# Reviewing a nanobody against a probable nicotinate-nucleotide adenylyltransferase

The surface covered by the nanobody combined an arginine-rich N-terminal stretch, a helix end with its following loop, and several strands beside another charged loop. It belonged to a probable nicotinate-nucleotide adenylyltransferase from a Deltaproteobacteria bacterium. All structures and effects described here came from a structure prediction model, and real binding may differ.

Target sequence: MHRRSRRGHRVRIGLFGGTFNPVHAAHLRAAEEVRERCSLDRVEFVVSAVPPHKNASGVAPAEHRRHMLELALEDNPAFVVNTSEIERAGRSYSIDTILAAQARTSAAHFTFVLGADAFAEIESWKRFDEIFARCDVAVLSRPGVTIERPPIAVEKAFCYDSDRRVYVHASGNALAFVPITPLMISASDIRQRCADGRSIRYLVPRAVEEYIAAHGLYVGRAAAS

Starting nanobody: QVQLQESGGGLVQAGGSLRLSCATSTHISDDYNMAWFRQAPGKEREFVAVLMGILGGADYANSVKNRFTISRDNAKNTVYLQMNSLKPEDTAVYYCAARKYGPGVSDEEKYDNWGQGTQVTVSS

Numbering runs sequentially along each chain, without an antibody scheme. At the start, the binder's CDR2 lay against target R12, R37, C38, A174 and A176, while CDR3 covered target E36 to D41 and the N-terminal stretch. Every swap was made in the binder, and each variant was compared with the parent, the best design up to that point.

## Variant 1

D59→E/Y101→D/P103→F was predicted to be very damaging. Binder E59 kept the salt bridge to target R10 and added one to R12, and binder F103 rested on target R35. However, binder D101 gave up the tyrosine's packing on target R37 and brought a negative charge close to target E36. That repulsion may have contributed, as may the loss of binder N62's backbone hydrogen bond with target G8.

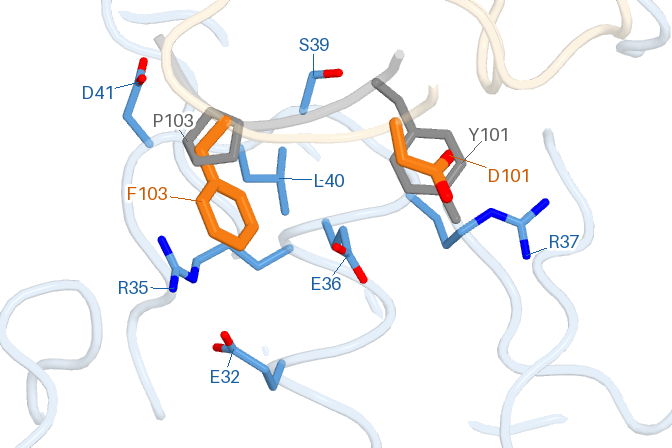
P103→F and Y101→D near target R35, E36 and R37, with old side chains in gray, new ones in orange and target residues in blue. Each close-up shows one of several predicted models, with close polar atoms joined by dashes; the text goes by what most predictions agree on, which may be fewer bonds.

## Variant 2

G56→Q/D107→Y was expected to hurt. Binder Q56 settled against target R164, which the glycine had only grazed. Binder Y107 traded a salt bridge with target R7 for packing on R6, and the lost charge pair perhaps outweighed both new contacts.

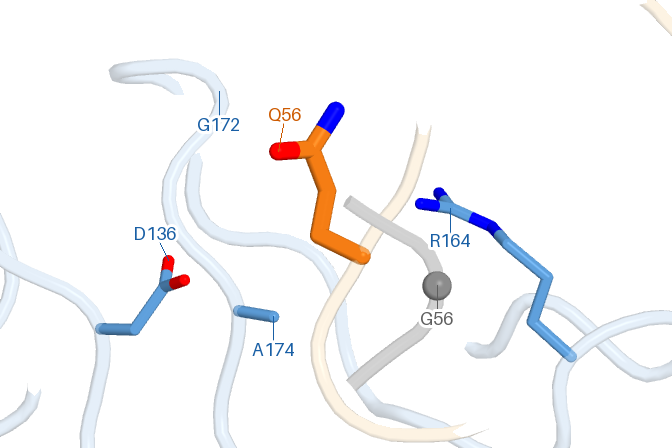
G56→Q near target D136 and R164.

## Variant 3

For L55→W/G104→P, the prediction was severe damage. No reliable binding mode emerged. In the parent, binder L55 had nestled among target C38, A174 and A176, where tryptophan may have been too large. Proline also lacks the backbone NH that binder G104 could donate to target D41, so either swap could have been responsible.

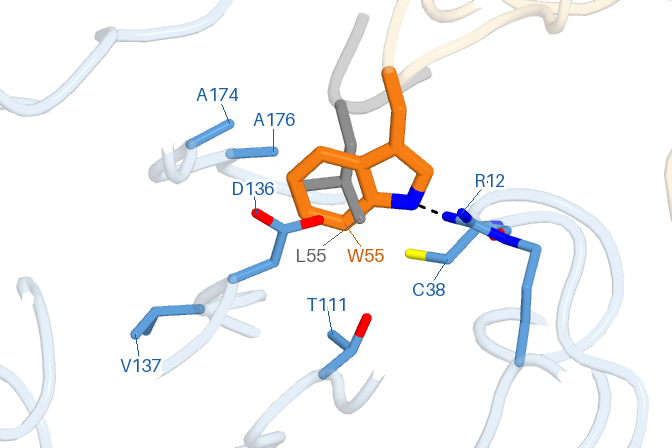
L55→W among target C38, A174 and A176.

## Variant 4

M52→A/I54→V/G56→S was predicted to be advantageous, and it became the parent. Binder A52 gave up most of the methionine's contact with target R12. In exchange, binder V54 touched both target R37 and C38 and formed a backbone-to-backbone hydrogen bond with R37. The backbones of binder L55 and S56 bonded to target R164, and that of binder G53 to target S39. The smaller side chains at 52 and 54 plausibly let CDR2 settle closer, though no swap was tested alone.

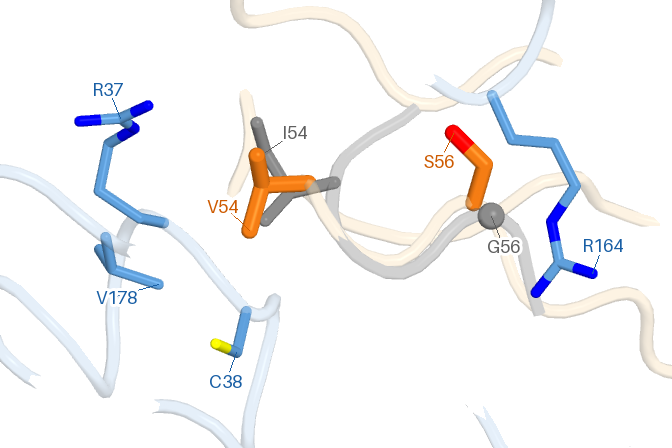
I54→V and G56→S near target R37, C38 and R164.

## Variant 5

G53→L/L55→K/D59→Q was expected to hurt badly. The model could not place the binder with confidence. In the parent, binder G53 had bonded to target S39, binder L55 had packed on target D136 and A174 to A176, and binder D59 had paired with target R10. Added bulk, a charge on a mostly nonpolar patch and a missing salt bridge were all possible causes.

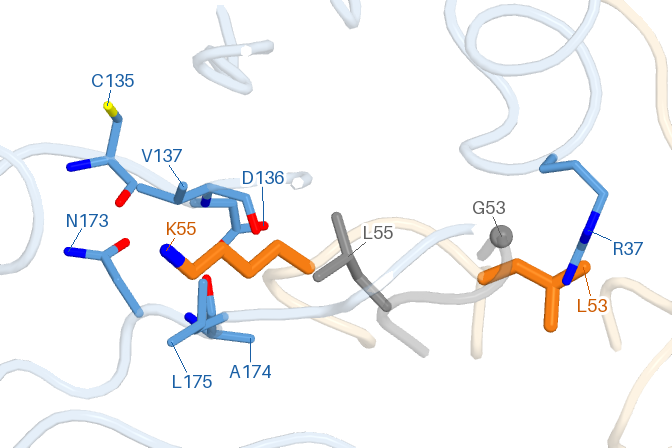
L55→K and G53→L, laid onto the parent's pose, near target R37, D136 and A174.

## Variant 6

G57→T/S106→Y was expected to help, and both swaps were carried forward into a new parent. Binder T57 packed on target H109 and hydrogen-bonded to D136, where glycine had offered almost nothing. Binder Y106 exchanged the serine's contacts with target H9 for packing on R10 and R12, a reasonable match because aromatic rings lie well against arginines. The pose shifted and binder G53 lost its bond to target S39, so the gain could not be assigned to one contact.

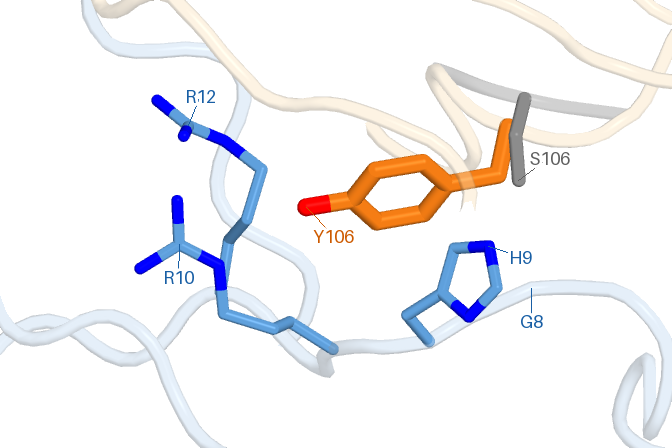
S106→Y near target H9, R10 and R12.

## Variant 7

S56→D/Y106→E was predicted to be tolerated, with essentially no change, and the parent was kept. Binder D56 retained the serine's contacts with target R164 and added a salt bridge. Binder E106 lost the ring's packing on target R10 and R12 but bonded to the R10 backbone. A gain and a loss may have cancelled, or neither mattered much.

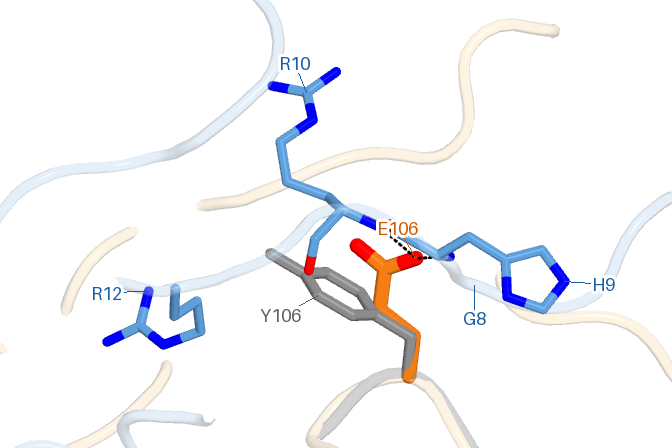
Y106→E near target R10 and R12.

## Variant 8

Heavy damage was predicted for V54→I/T57→P/Y106→S. Binder I54 kept its backbone bond with target R37, while its packing moved from target C38 to V178. Binder P57 still touched target H109 but had no hydroxyl for D136, and binder S106 returned to target H9. Binder D30 and S56 also lost their bonds to target R165 and R164, respectively. Since the other two swaps restored starting residues, the rigid proline was a natural suspect, though an unproven one.

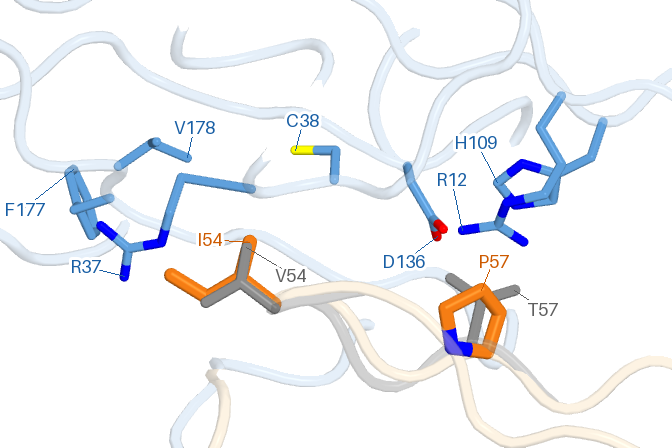
V54→I and T57→P near target R37, H109, D136 and V178.

## Variant 9

G53→K/Y101→F was expected to hurt greatly. Binder F101 preserved aromatic packing on target R37 and also reached E36. Binder K53 only brushed target R164, whereas the glycine had skimmed target R37 to S39. The contacts did not explain so large a drop, although the loop may have needed glycine's flexibility.

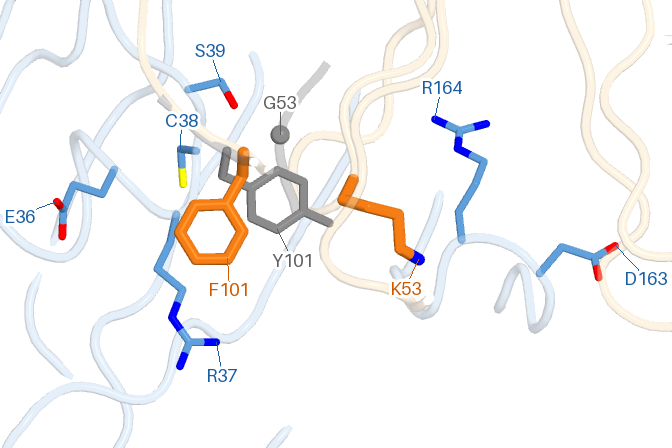
Y101→F and G53→K near target E36, R37 and R164.

## Variant 10

G53→L/V105→T was predicted to be highly damaging. No dependable complex was found. Threonine put a hydroxyl where binder V105 had packed on target R12, with little change in size. Leucine at binder position 53 had now appeared in two variants without a credible pose, making it the likelier cause.

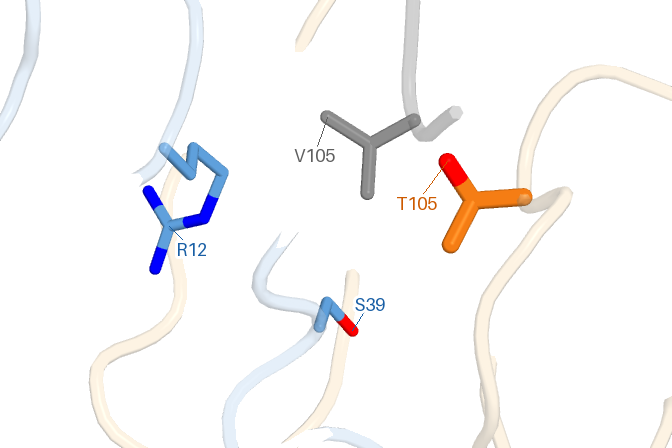
V105→T near target R12 and S39.

## Variant 11

Y101→E/K110→W was expected to hurt. The drop came even though binder E101 formed a salt bridge with target R37 and binder E108 gained one with target R4. Binder position 110 had no lasting target contact before or after. The contacts left the result unexplained, but an exposed charge pair may have been worth less than the tyrosine's packing.

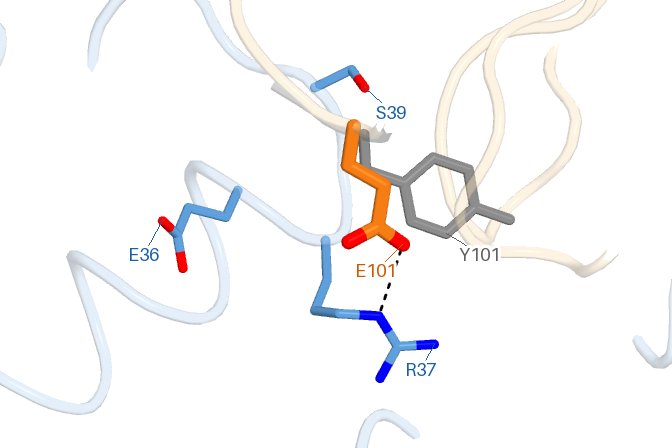
Y101→E near target E36 and R37.

## Variant 12

With V54→E/L55→N/D59→V, the predicted damage was large. The binder's position became uncertain. Polar groups replaced binder V54 and L55, which had covered target R37, C38 and A174 to A176, and binder V59 could not form the salt bridge with target R10. Losing both kinds of contact probably left too little to anchor CDR2.

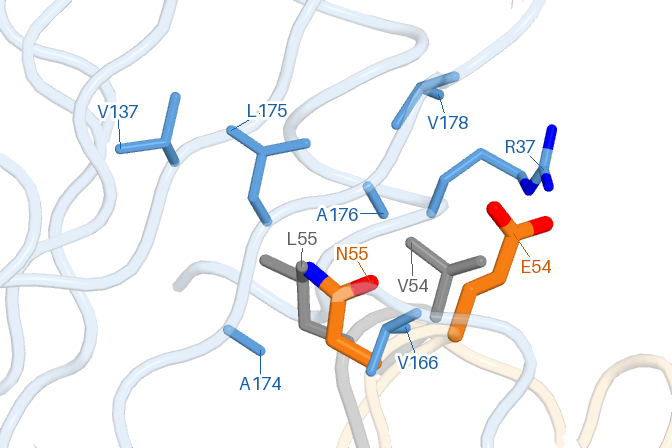
L55→N and V54→E, laid onto the parent's pose, near target R37, A174 and A176.

## Variant 13

L55→R/S56→E was expected to hurt severely. The model settled on no convincing arrangement. Binder position 56 had accepted an acid beside target R164 in variant 7, so suspicion fell mainly on the arginine. Although target D136 was nearby, the patch around target A174 to A176 seemed poorly suited to a charged group.

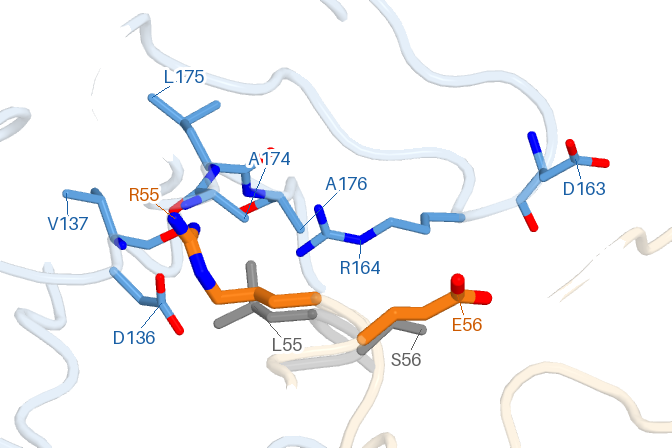
L55→R and S56→E, laid onto the parent's pose, near target D136, R164 and A174.

## Variant 14

Y101→R/D107→S was predicted to be damaging. Binder R101 made only glancing contact with target E36, R37 and S39, and gained no salt bridge. Binder D107 had merely grazed target S5 in this parent, and serine lost even that. The missing ring against target R37 was the more evident cost.

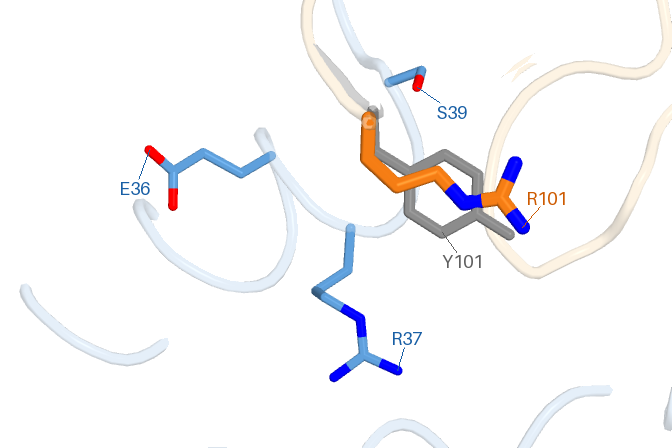
Y101→R near target E36, R37 and S39.

## Variant 15

G53→T/Y101→T/G104→Y was expected to hurt considerably. Binder T101 exchanged packing on target R37 for a bond to the E36 backbone, and binder Y104 added a hydrogen bond to target R35 and packing on D41. Meanwhile, binder T53 scarcely met target R37, binder V54 lost its backbone bond there, and binder L55 slipped off target L175 and A176 toward C38 and T111. The CDR3 gains apparently could not offset a displaced CDR2.

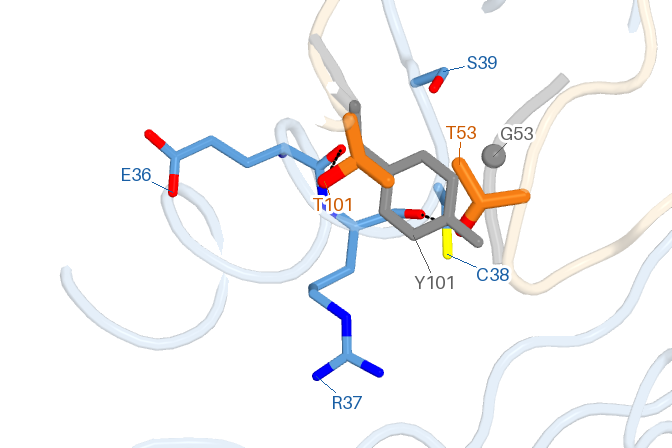
Y101→T and G53→T near target E36, R37 and S39.

## Variant 16

The prediction for L55→F/D107→Y was that it would hurt. Binder F55 kept the leucine's contacts and spread onto target C38, T111, V137 and A138, while binder Y107 lay against target R4 and H9. Neighbouring binder S56 lost its backbone bond to target R164, suggesting that the ring fitted at some cost to the loop. However, D107→Y had also been in the weaker variant 2, so the blame remained uncertain.

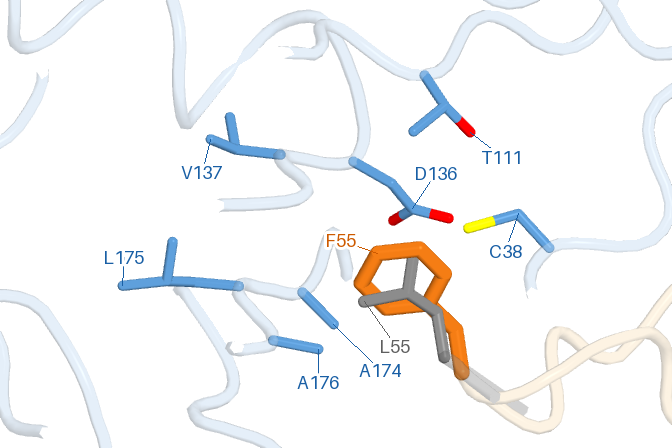
L55→F among target C38, T111, V137 and A176.

## Variant 17

A52→D/L55→I/Y101→T was predicted to be strongly damaging. Binder D52 gained a salt bridge with target R12, and binder T101 touched target R37 while bonding to the E36 backbone. Binder I55, however, reached only target C38 and D136, losing A174 to A176 and the bond to R164. Binder V54 also lost its backbone bond with target R37. Isoleucine branches closer to the backbone than leucine, which may have spoiled the fit.

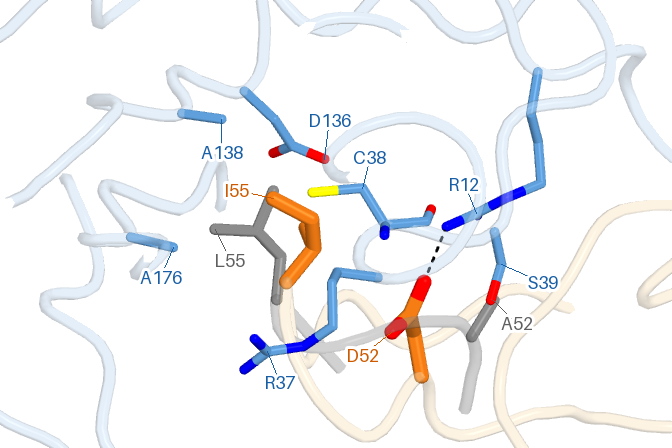
L55→I and A52→D near target R12, C38 and D136.

## What the target favored

The best design was variant 6, carrying M52→A/I54→V/G56→S/G57→T/S106→Y. It was predicted to be far better than the start, with a confidently modelled interface.

Final nanobody: QVQLQESGGGLVQAGGSLRLSCATSTHISDDYNMAWFRQAPGKEREFVAVLAGVLSTADYANSVKNRFTISRDNAKNTVYLQMNSLKPEDTAVYYCAARKYGPGVYDEEKYDNWGQGTQVTVSS

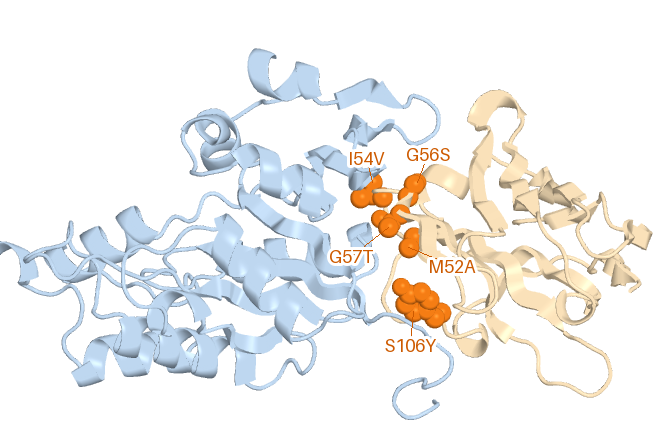
The whole final complex, with the target in pale blue, the binder in pale orange and side chains that differ from the start as orange spheres.

The predictions favored a compact CDR2, though swaps were always tested in groups. On the binder, that meant a small residue at 52, glycine at 53, valine at 54 against target R37 and C38, and leucine at 55 on target A174 to A176. Serine or aspartate suited binder position 56 beside target R164, and threonine at 57 reached target H109 and D136.

Around that core, the favored binder kept D30 and D59 paired with target R165 and R10, respectively, and N33 bonded to target S39. In CDR3, it had Y101 on target R37, glycines at 102 and 104 bonding through their backbones to target E36, S39 and D41, and V105 on target R12. Tyrosine at binder position 106 lay on target R10 and R12, although a variant with glutamate there fared about as well.

Every variant that replaced binder G53, L55 or Y101 was predicted to be worse, as were both that introduced proline. The predictions argued most strongly against a side chain at 53 and a charged, polar or oversized one at 55. Extra salt bridges to this arginine-rich surface did not make up for a disturbed CDR2.